Editing a minibinder against sperm-specific class P protein 19

The target is sperm-specific class P protein 19 from Rhabditida.

Target sequence: MSLTADPPACTVPAAGVSSTHKLVNGGAEKIVFKIKSSNNNEYRIAPVFGFVDPSGSKDVVITRTAGAPKEDKLVVHFASAPADATDAQAAFVAVAPAGTVTIPMSATA

Starting binder: SVLVRELKNNVYTLELLLKVVPKLVRKFIREARRGNFEEAEKARKLAVENTQDIVDTSAQIVNLMKMIIKEAKRIAARGGEGLEEFLQ

The two are predicted to dock like this:
Amino acid sequence: MSLTADPPACTVPAAGVSSTHKLVNGGAEKIVFKIKSSNNNEYRIAPVFGFVDPSGSKDVVITRTAGAPKEDKLVVHFASAPADATDAQAAFVAVAPAGTVTIPMSATA
Amino acid sequence: SVLVRELKNNVYTLELLLKVVPKLVRKFIREARRGNFEEAEKARKLAVENTQDIVDTSAQIVNLMKMIIKEAKRIAARGGEGLEEFLQ
Repeated sequence: MSLTADPPACTVPAAGVSSTHKLVNGGAEKIVFKIKSSNNNEYRIAPVFGFVDPSGSKDVVITRTAGAPKEDKLVVHFASAPADATDAQAAFVAVAPAGTVTIPMSATA
Repeated sequence: SVLVRELKNNVYTLELLLKVVPKLVRKFIREARRGNFEEAEKARKLAVENTQDIVDTSAQIVNLMKMIIKEAKRIAARGGEGLEEFLQ
């Protein structure tokens, strides 16, 4: 089971902008994910929980607000989900994590 | 607003975690008593991870409440237009 991000990194102005990244499920199993950010003050992430269907993708929007430039990251924790799951938060807390994908976040001055 | 929606979502996550962690702890103890150490270890790892998420989720709730009150005060200082919409 695999999950990848495209683009694999986020570079945005420190003053702020949005960047969209696809989480791509290359496998045959439905994926449930949770995204954790190293910087919850300057970055808002939508969605934080979600599903990616087999052979599908899910858009994640990273929005930065103004703040001091520094290096940050998102870590997407993911696991196999039951095909019939409909609540990503509930499904995620019930399953054993299978892996992570990391999206580096850089803010330029 | 986005911040209030995030706050509500974090509270929901916390509620889910508080229901799940006790079940995992009970499963850990039960499987360990039966000598099923592979299953006990799986339950332990998930319980620890979800417990760490309780800590992280709680910290995020505190941070979001601080951000929300700061923004609400800014709106009120400017005459309060849009305050109720922001807090929805």

All structures and binding outcomes here are computer predictions, not measurements.

Round 1. N9F replaces Asn9 in the binder's first helix, which makes a backbone hydrogen bond to target Gln89. If tested, it should come out behind the starting sequence, which remains the working design. The variant has no reliable predicted pose, so contacts cannot explain the result.

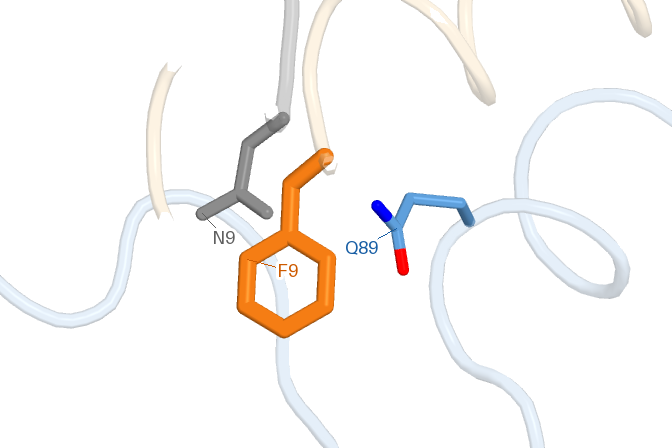
N9F beside target Gln89, with the old side chain in gray, the new one in orange and the target in blue. These views use one predicted model apiece and draw its polar contacts as dashes; the text goes by what most predictions agree on, which may be fewer bonds.

Round 2. D56E lengthens Asp56 in the binder's second helix, which only grazes target Lys36. Compared with the working design, its predicted binding is better. Glu56 forms a salt bridge with Lys36, probably because the extra methylene puts the lysine within easier reach. The edit is kept.

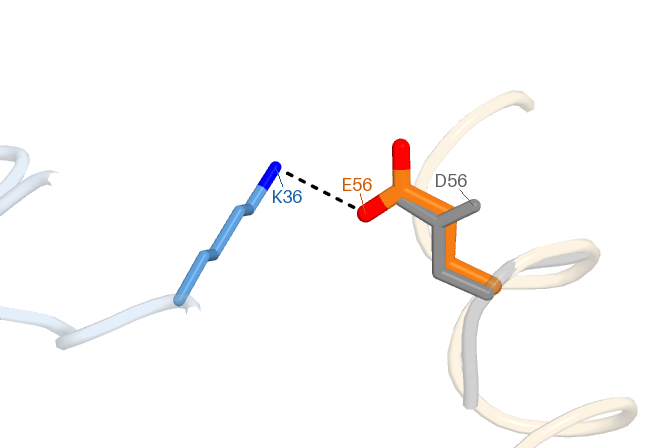
D56E beside target Lys36.

Round 3. Y12K replaces first-helix Tyr12, which hydrogen bonds to target Asp87 and rests against both Asp87 and Gln89. What it produces is weaker predicted binding, so Tyr12 stays. The lysine forms a salt bridge with Asp87 and both touches and hydrogen bonds to Gln89, while binder Met67 picks up target Asn41. A flexible, charged chain is apparently a poor substitute for the ring's broad surface.

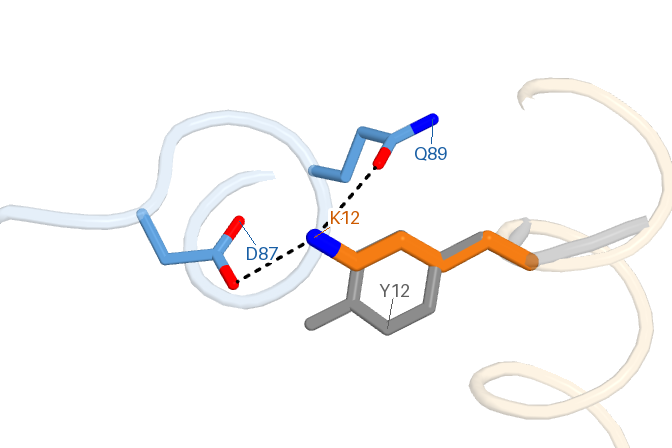
Y12K with target Asp87 and Gln89.

Round 4. N9S and E49I change one position on each helix. Asn9 has its backbone hydrogen bond to target Gln89, and Glu49 lies against target Pro97. The computed verdict is beneficial, and both edits carry forward. Ser9 keeps the backbone bond and adds another hydrogen bond to Gln89, while Ile49 offers the proline ring a nonpolar partner. Either could account for the gain, as neither is tried alone.

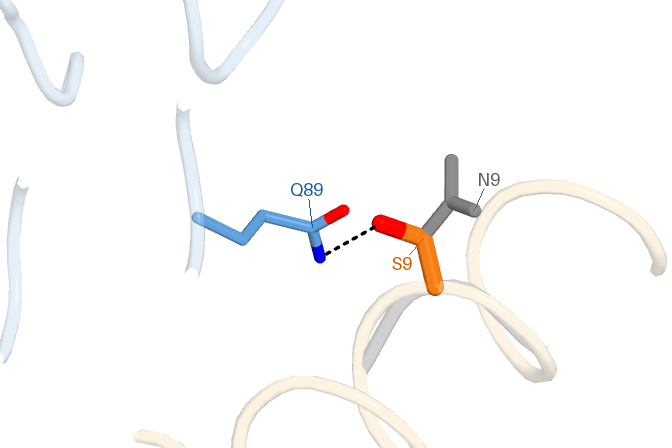
N9S beside target Gln89.

Round 5. Y12S removes the binder ring that contacts target Asp87 and Gln89. In a test, it should fall far behind the working design, so it is dropped. Ser12 hydrogen bonds to Gln89 but leaves Asp87. Binder Ser9 loses its added hydrogen bond and binder Asp53 its salt bridge to target Lys34, though binder Gln60 gains a hydrogen bond to target Asn40. Together with the lysine result, this suggests that position 12 needs tyrosine's reach and packing surface.

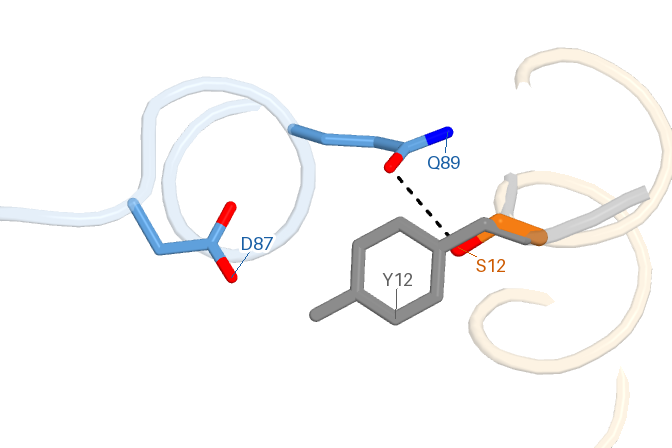
Y12S with target Asp87 and Gln89.

Round 6. E6R and D53S replace two binder acids. Glu6 on the first helix forms a salt bridge with target Arg44, and Asp53 on the second pairs with target Lys34 and Lys36. Against the working design, predicted binding is judged far worse, and neither edit is kept. No dependable pose emerges. Lost charge pairs and repulsion between arginines are plausible causes, but the two edits cannot be separated.

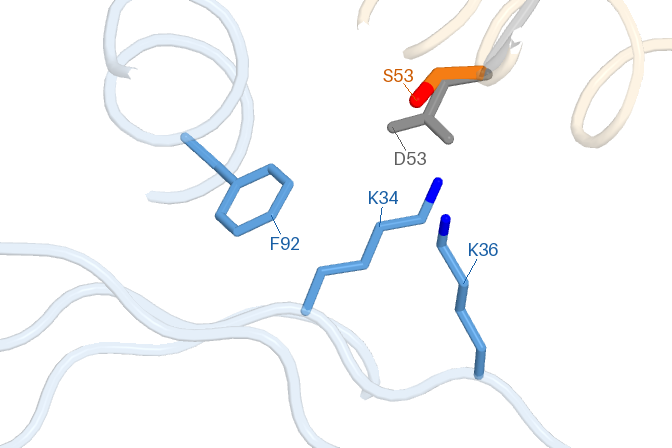
D53S, with the variant laid onto the earlier design's pose, near target Lys34, Lys36 and Phe92.

Round 7. M67V shortens second-helix Met67, which in the working design leans on target Asn41. The result is much weaker modelled binding, so Met67 stays. Valine only brushes target Arg44, binder Gln60 loses contact with target Asn40, and binder Asn63 loses its hydrogen bond to Asn41. The long methionine may help seat this stretch of helix against the target loop.

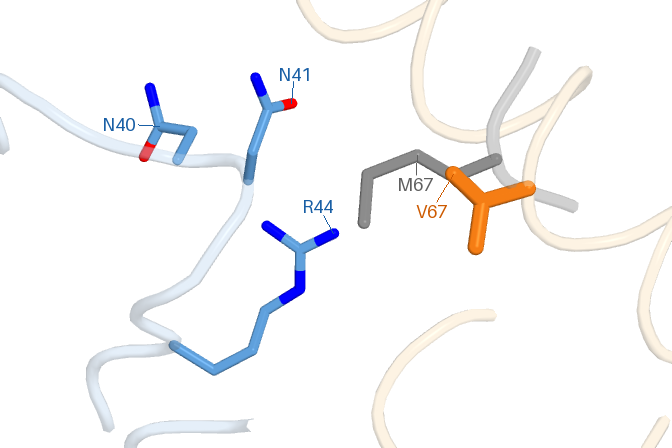
M67V with target Asn40, Asn41 and Arg44.

Round 8. S9Y puts a ring in place of binder Ser9, which makes two hydrogen bonds to target Gln89. The predicted verdict is strongly detrimental, and the edit is discarded. Tyr9 touches target Val48, Phe49 and Gln89 and bonds to the Phe49 backbone, but of the two Gln89 bonds only the backbone one survives. Since phenylalanine also loses here, the position seems to suit a small polar residue.

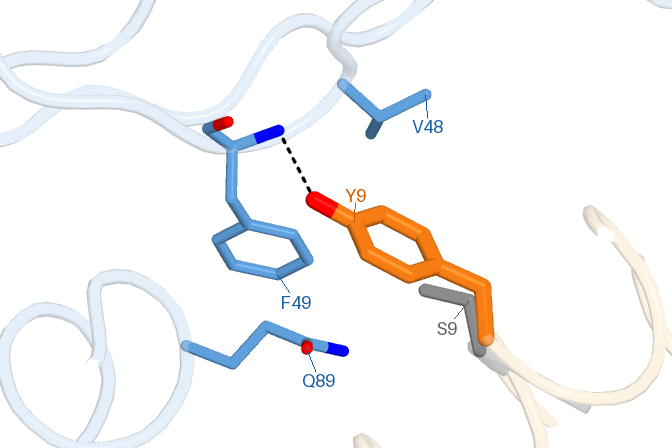
S9Y with target Val48, Phe49 and Gln89.

Round 9. E6Y replaces binder Glu6, the salt-bridge partner of target Arg44. If tested, it should finish well behind the working design, which keeps Glu6. Tyr6 lies against target Arg44, Ile45 and Val48 and hydrogen bonds to the Ile45 backbone. Elsewhere, binder Gln60 gains a bond to target Asn40 and binder Leu46 leaves target Val95. The added contacts apparently do not repay the lost charge pair.

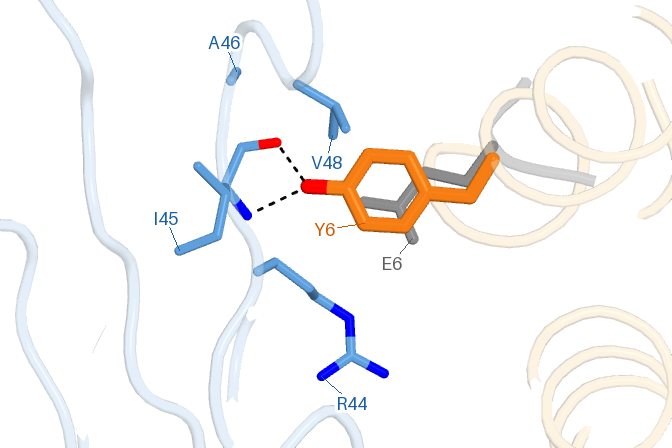
E6Y with target Arg44, Ile45, Ala46 and Val48.

Round 10. T13V swaps a hydroxyl for a methyl on first-helix Thr13, which touches target Phe49 and hydrogen bonds to target Gln89. Set against the working design, its computed binding is worse, so Thr13 stays. Val13 contacts both partners but lacks the hydrogen bond, and binder Ser9 loses its backbone bond to Gln89. With the shape nearly unchanged, the hydroxyl is the likely difference.

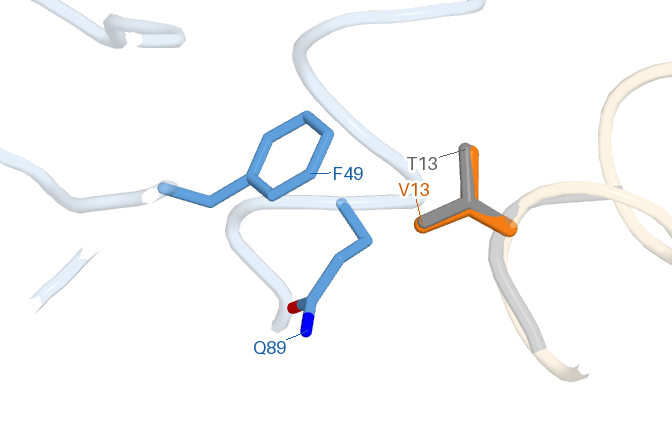
T13V with target Phe49 and Gln89.

Round 11. K73R changes second-helix Lys73, which has no consistent contact with the target. What it produces is essentially unaltered predicted binding, and the working design keeps Lys73. Arginine finds no lasting partner either, as might be expected of a swap that preserves charge away from the interface.

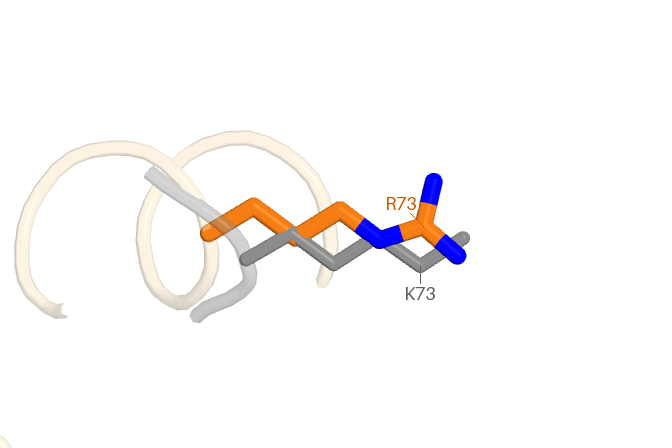
K73R, with no target residue close enough to be drawn.

Round 12. L16N puts a polar amide in place of first-helix Leu16, which sits against target Gln89 and Ala90. The modelled verdict is heavily detrimental, so Leu16 stays. Asn16 retains only the Ala90 contact. It probably covers this patch less well, and partly burying an amide without a hydrogen-bond partner is generally costly.

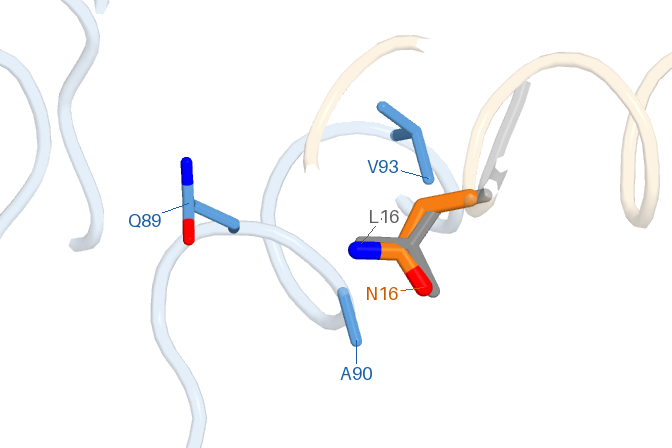
L16N with target Gln89, Ala90 and Val93.

Round 13. L46K and E56D both alter the second helix, where Leu46 touches target Val95 and Ala96 and Glu56 pairs with target Lys36. If tested, the variant should trail the working design, so both edits are dropped. Lys46 keeps only Ala96, while Asp56 does form the Lys36 salt bridge this time. Lost nonpolar contact with Val95 may hurt, but undoing the helpful D56E edit could also be responsible.

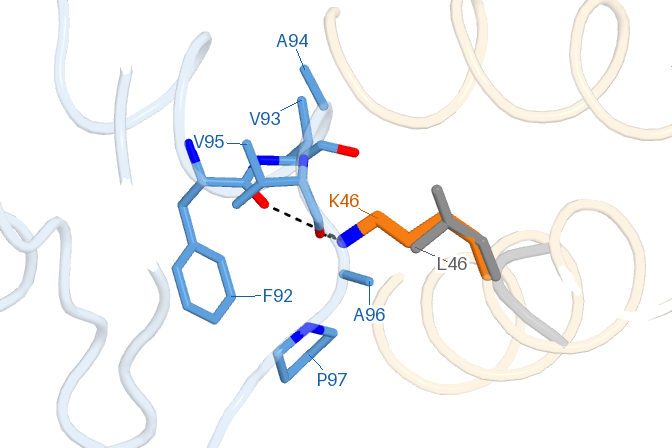
L46K beside the target stretch from Phe92 to Pro97.

Round 14. T13H and T57W enlarge two binder threonines. Thr13 contacts target Phe49 and Gln89, while second-helix Thr57 just skims target Lys34. Predicted binding is judged far worse than the working design's, and neither edit is kept. His13 retains both partners, Trp57 reaches target Val48 and Phe49, and new contacts form at target Val93 and Ala94. However, binder Ser9 loses both bonds to Gln89, and binder Tyr12 no longer rests on target Asp87. The combined bulk may shift the first helix.

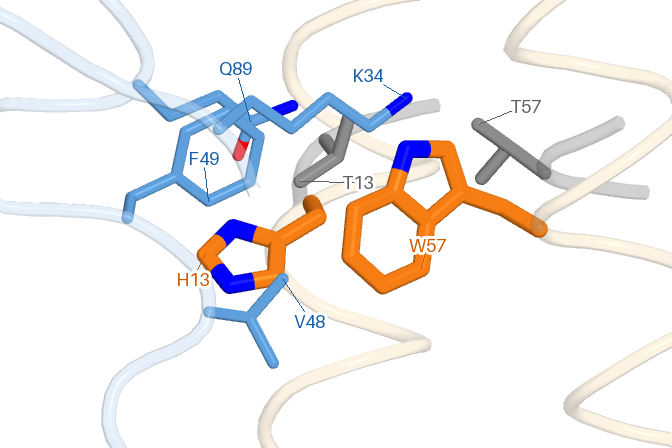
T13H and T57W with target Lys34, Val48, Phe49 and Gln89.

Round 15. V48E and N50R sit on the binder's second helix, where Val48 has no stable target contact and Asn50 hydrogen bonds to the backbone of target Val93. What they produce is tighter predicted binding, and both join the working design. Arg50 lies against Val93 and bonds to the backbones of target Phe92, Val93 and Val95, although binder Asp53 loses its bridge to target Lys34. Arginine can donate several hydrogen bonds, which suits the exposed carbonyls at the end of a helix. That is a plausible explanation, since Glu48 stays off the target, but neither edit is isolated.

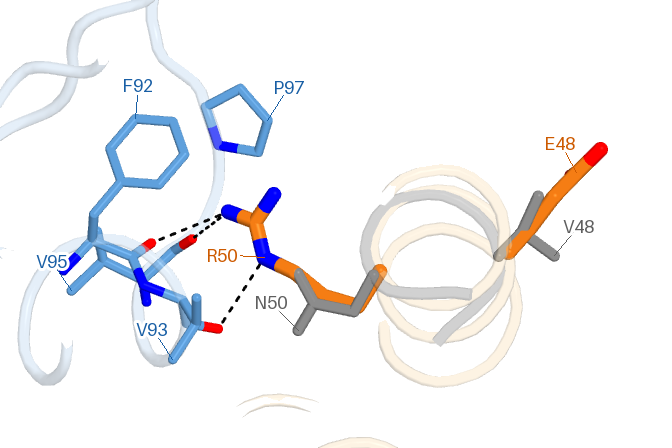
N50R and V48E with target Phe92, Val93, Val95 and Pro97.

Round 16. L3D and L46Y replace two binder leucines, first-helix Leu3 against target Arg44 and Leu46 against target Val95. The computed verdict is strongly detrimental, so both leucines stay. Despite its charge, Asp3 makes no lasting contact with Arg44. Tyr46 meets target Ala96 and Pro97 instead of Val95, and binder Met67 loses target Asn41. Lost leucine packing at either site could be to blame.

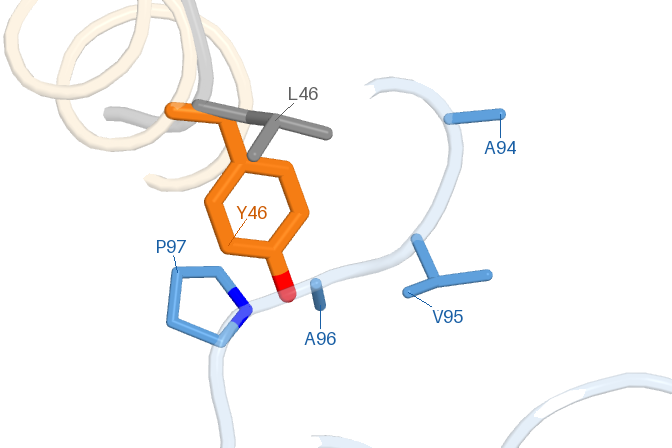
L46Y with target Ala94, Val95, Ala96 and Pro97.

Round 17. L16N is tried on the updated working design, where binder Leu16 still touches target Gln89 and Ala90. If tested, it should come out behind, and it is not kept. Asn16 again holds only Ala90. The predicted penalty is milder than in round 12, but both backgrounds point to a preference for leucine's nonpolar surface.

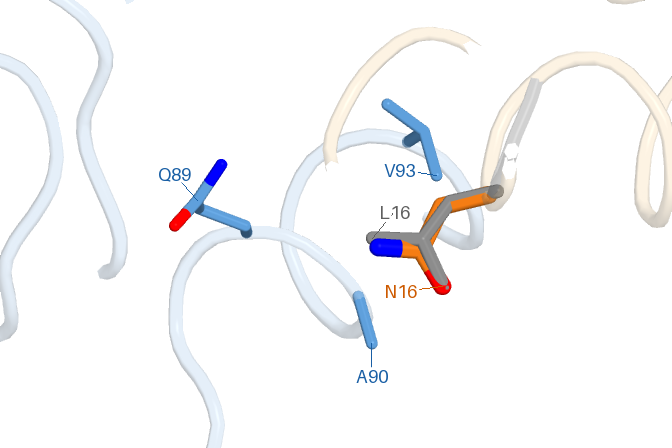
L16N on the updated design, with target Gln89, Ala90 and Val93.

The best design overall comes from round 15. It carries N9S, V48E, E49I, N50R and D56E, has a confidently modelled interface, and is predicted to bind far better than the start.

Final binder: SVLVRELKSNVYTLELLLKVVPKLVRKFIREARRGNFEEAEKARKLAEIRTQDIVETSAQIVNLMKMIIKEAKRIAARGGEGLEEFLQ

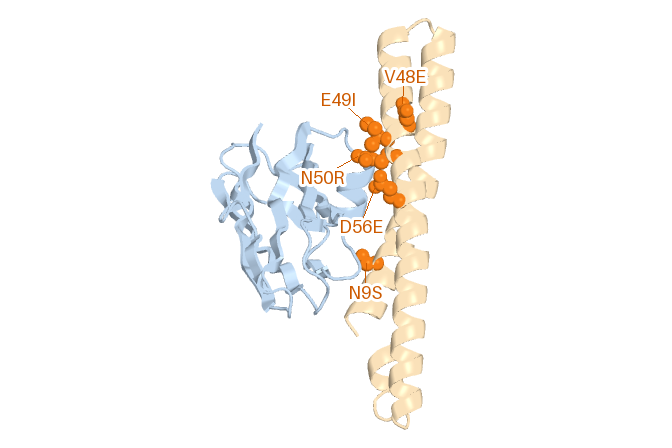
The whole final complex, with the target in pale blue, the binder in pale orange and the side chains that differ from the start as orange spheres.

On the binder's first helix, the predictions favor a close fit around target Gln89: small, polar Ser9, aromatic Tyr12 reaching to target Asp87, hydroxyl-bearing Thr13 and nonpolar Leu16. They also favor an acid at position 6 facing target Arg44, which binder Val2 and Leu3 touch as well. Binder Leu17 and Val20 cover target Val93, though neither is varied.

On the second helix, the favored design has aliphatic Leu46 and Ile49 against target Val95 and Pro97, and Arg50 donating hydrogen bonds to the nearby target backbone. Acidic Asp53 and Glu56 pair with target Lys36, while Gln60, Asn63 and the long Met67 meet the target's Asn40 and Asn41 loop. Of these positions, only 56 and 67 are supported by single edits.

The predictions argue against aromatic rings at binder positions 6 and 9, removing the ring at 12 or the hydroxyl at 13, a polar amide at 16 and a short branched residue at 67. They also caution against adding bulk just to gain contacts, since variants that do so at the cost of the Arg44 salt bridge or the Gln89 hydrogen bonds are predicted to bind much more weakly.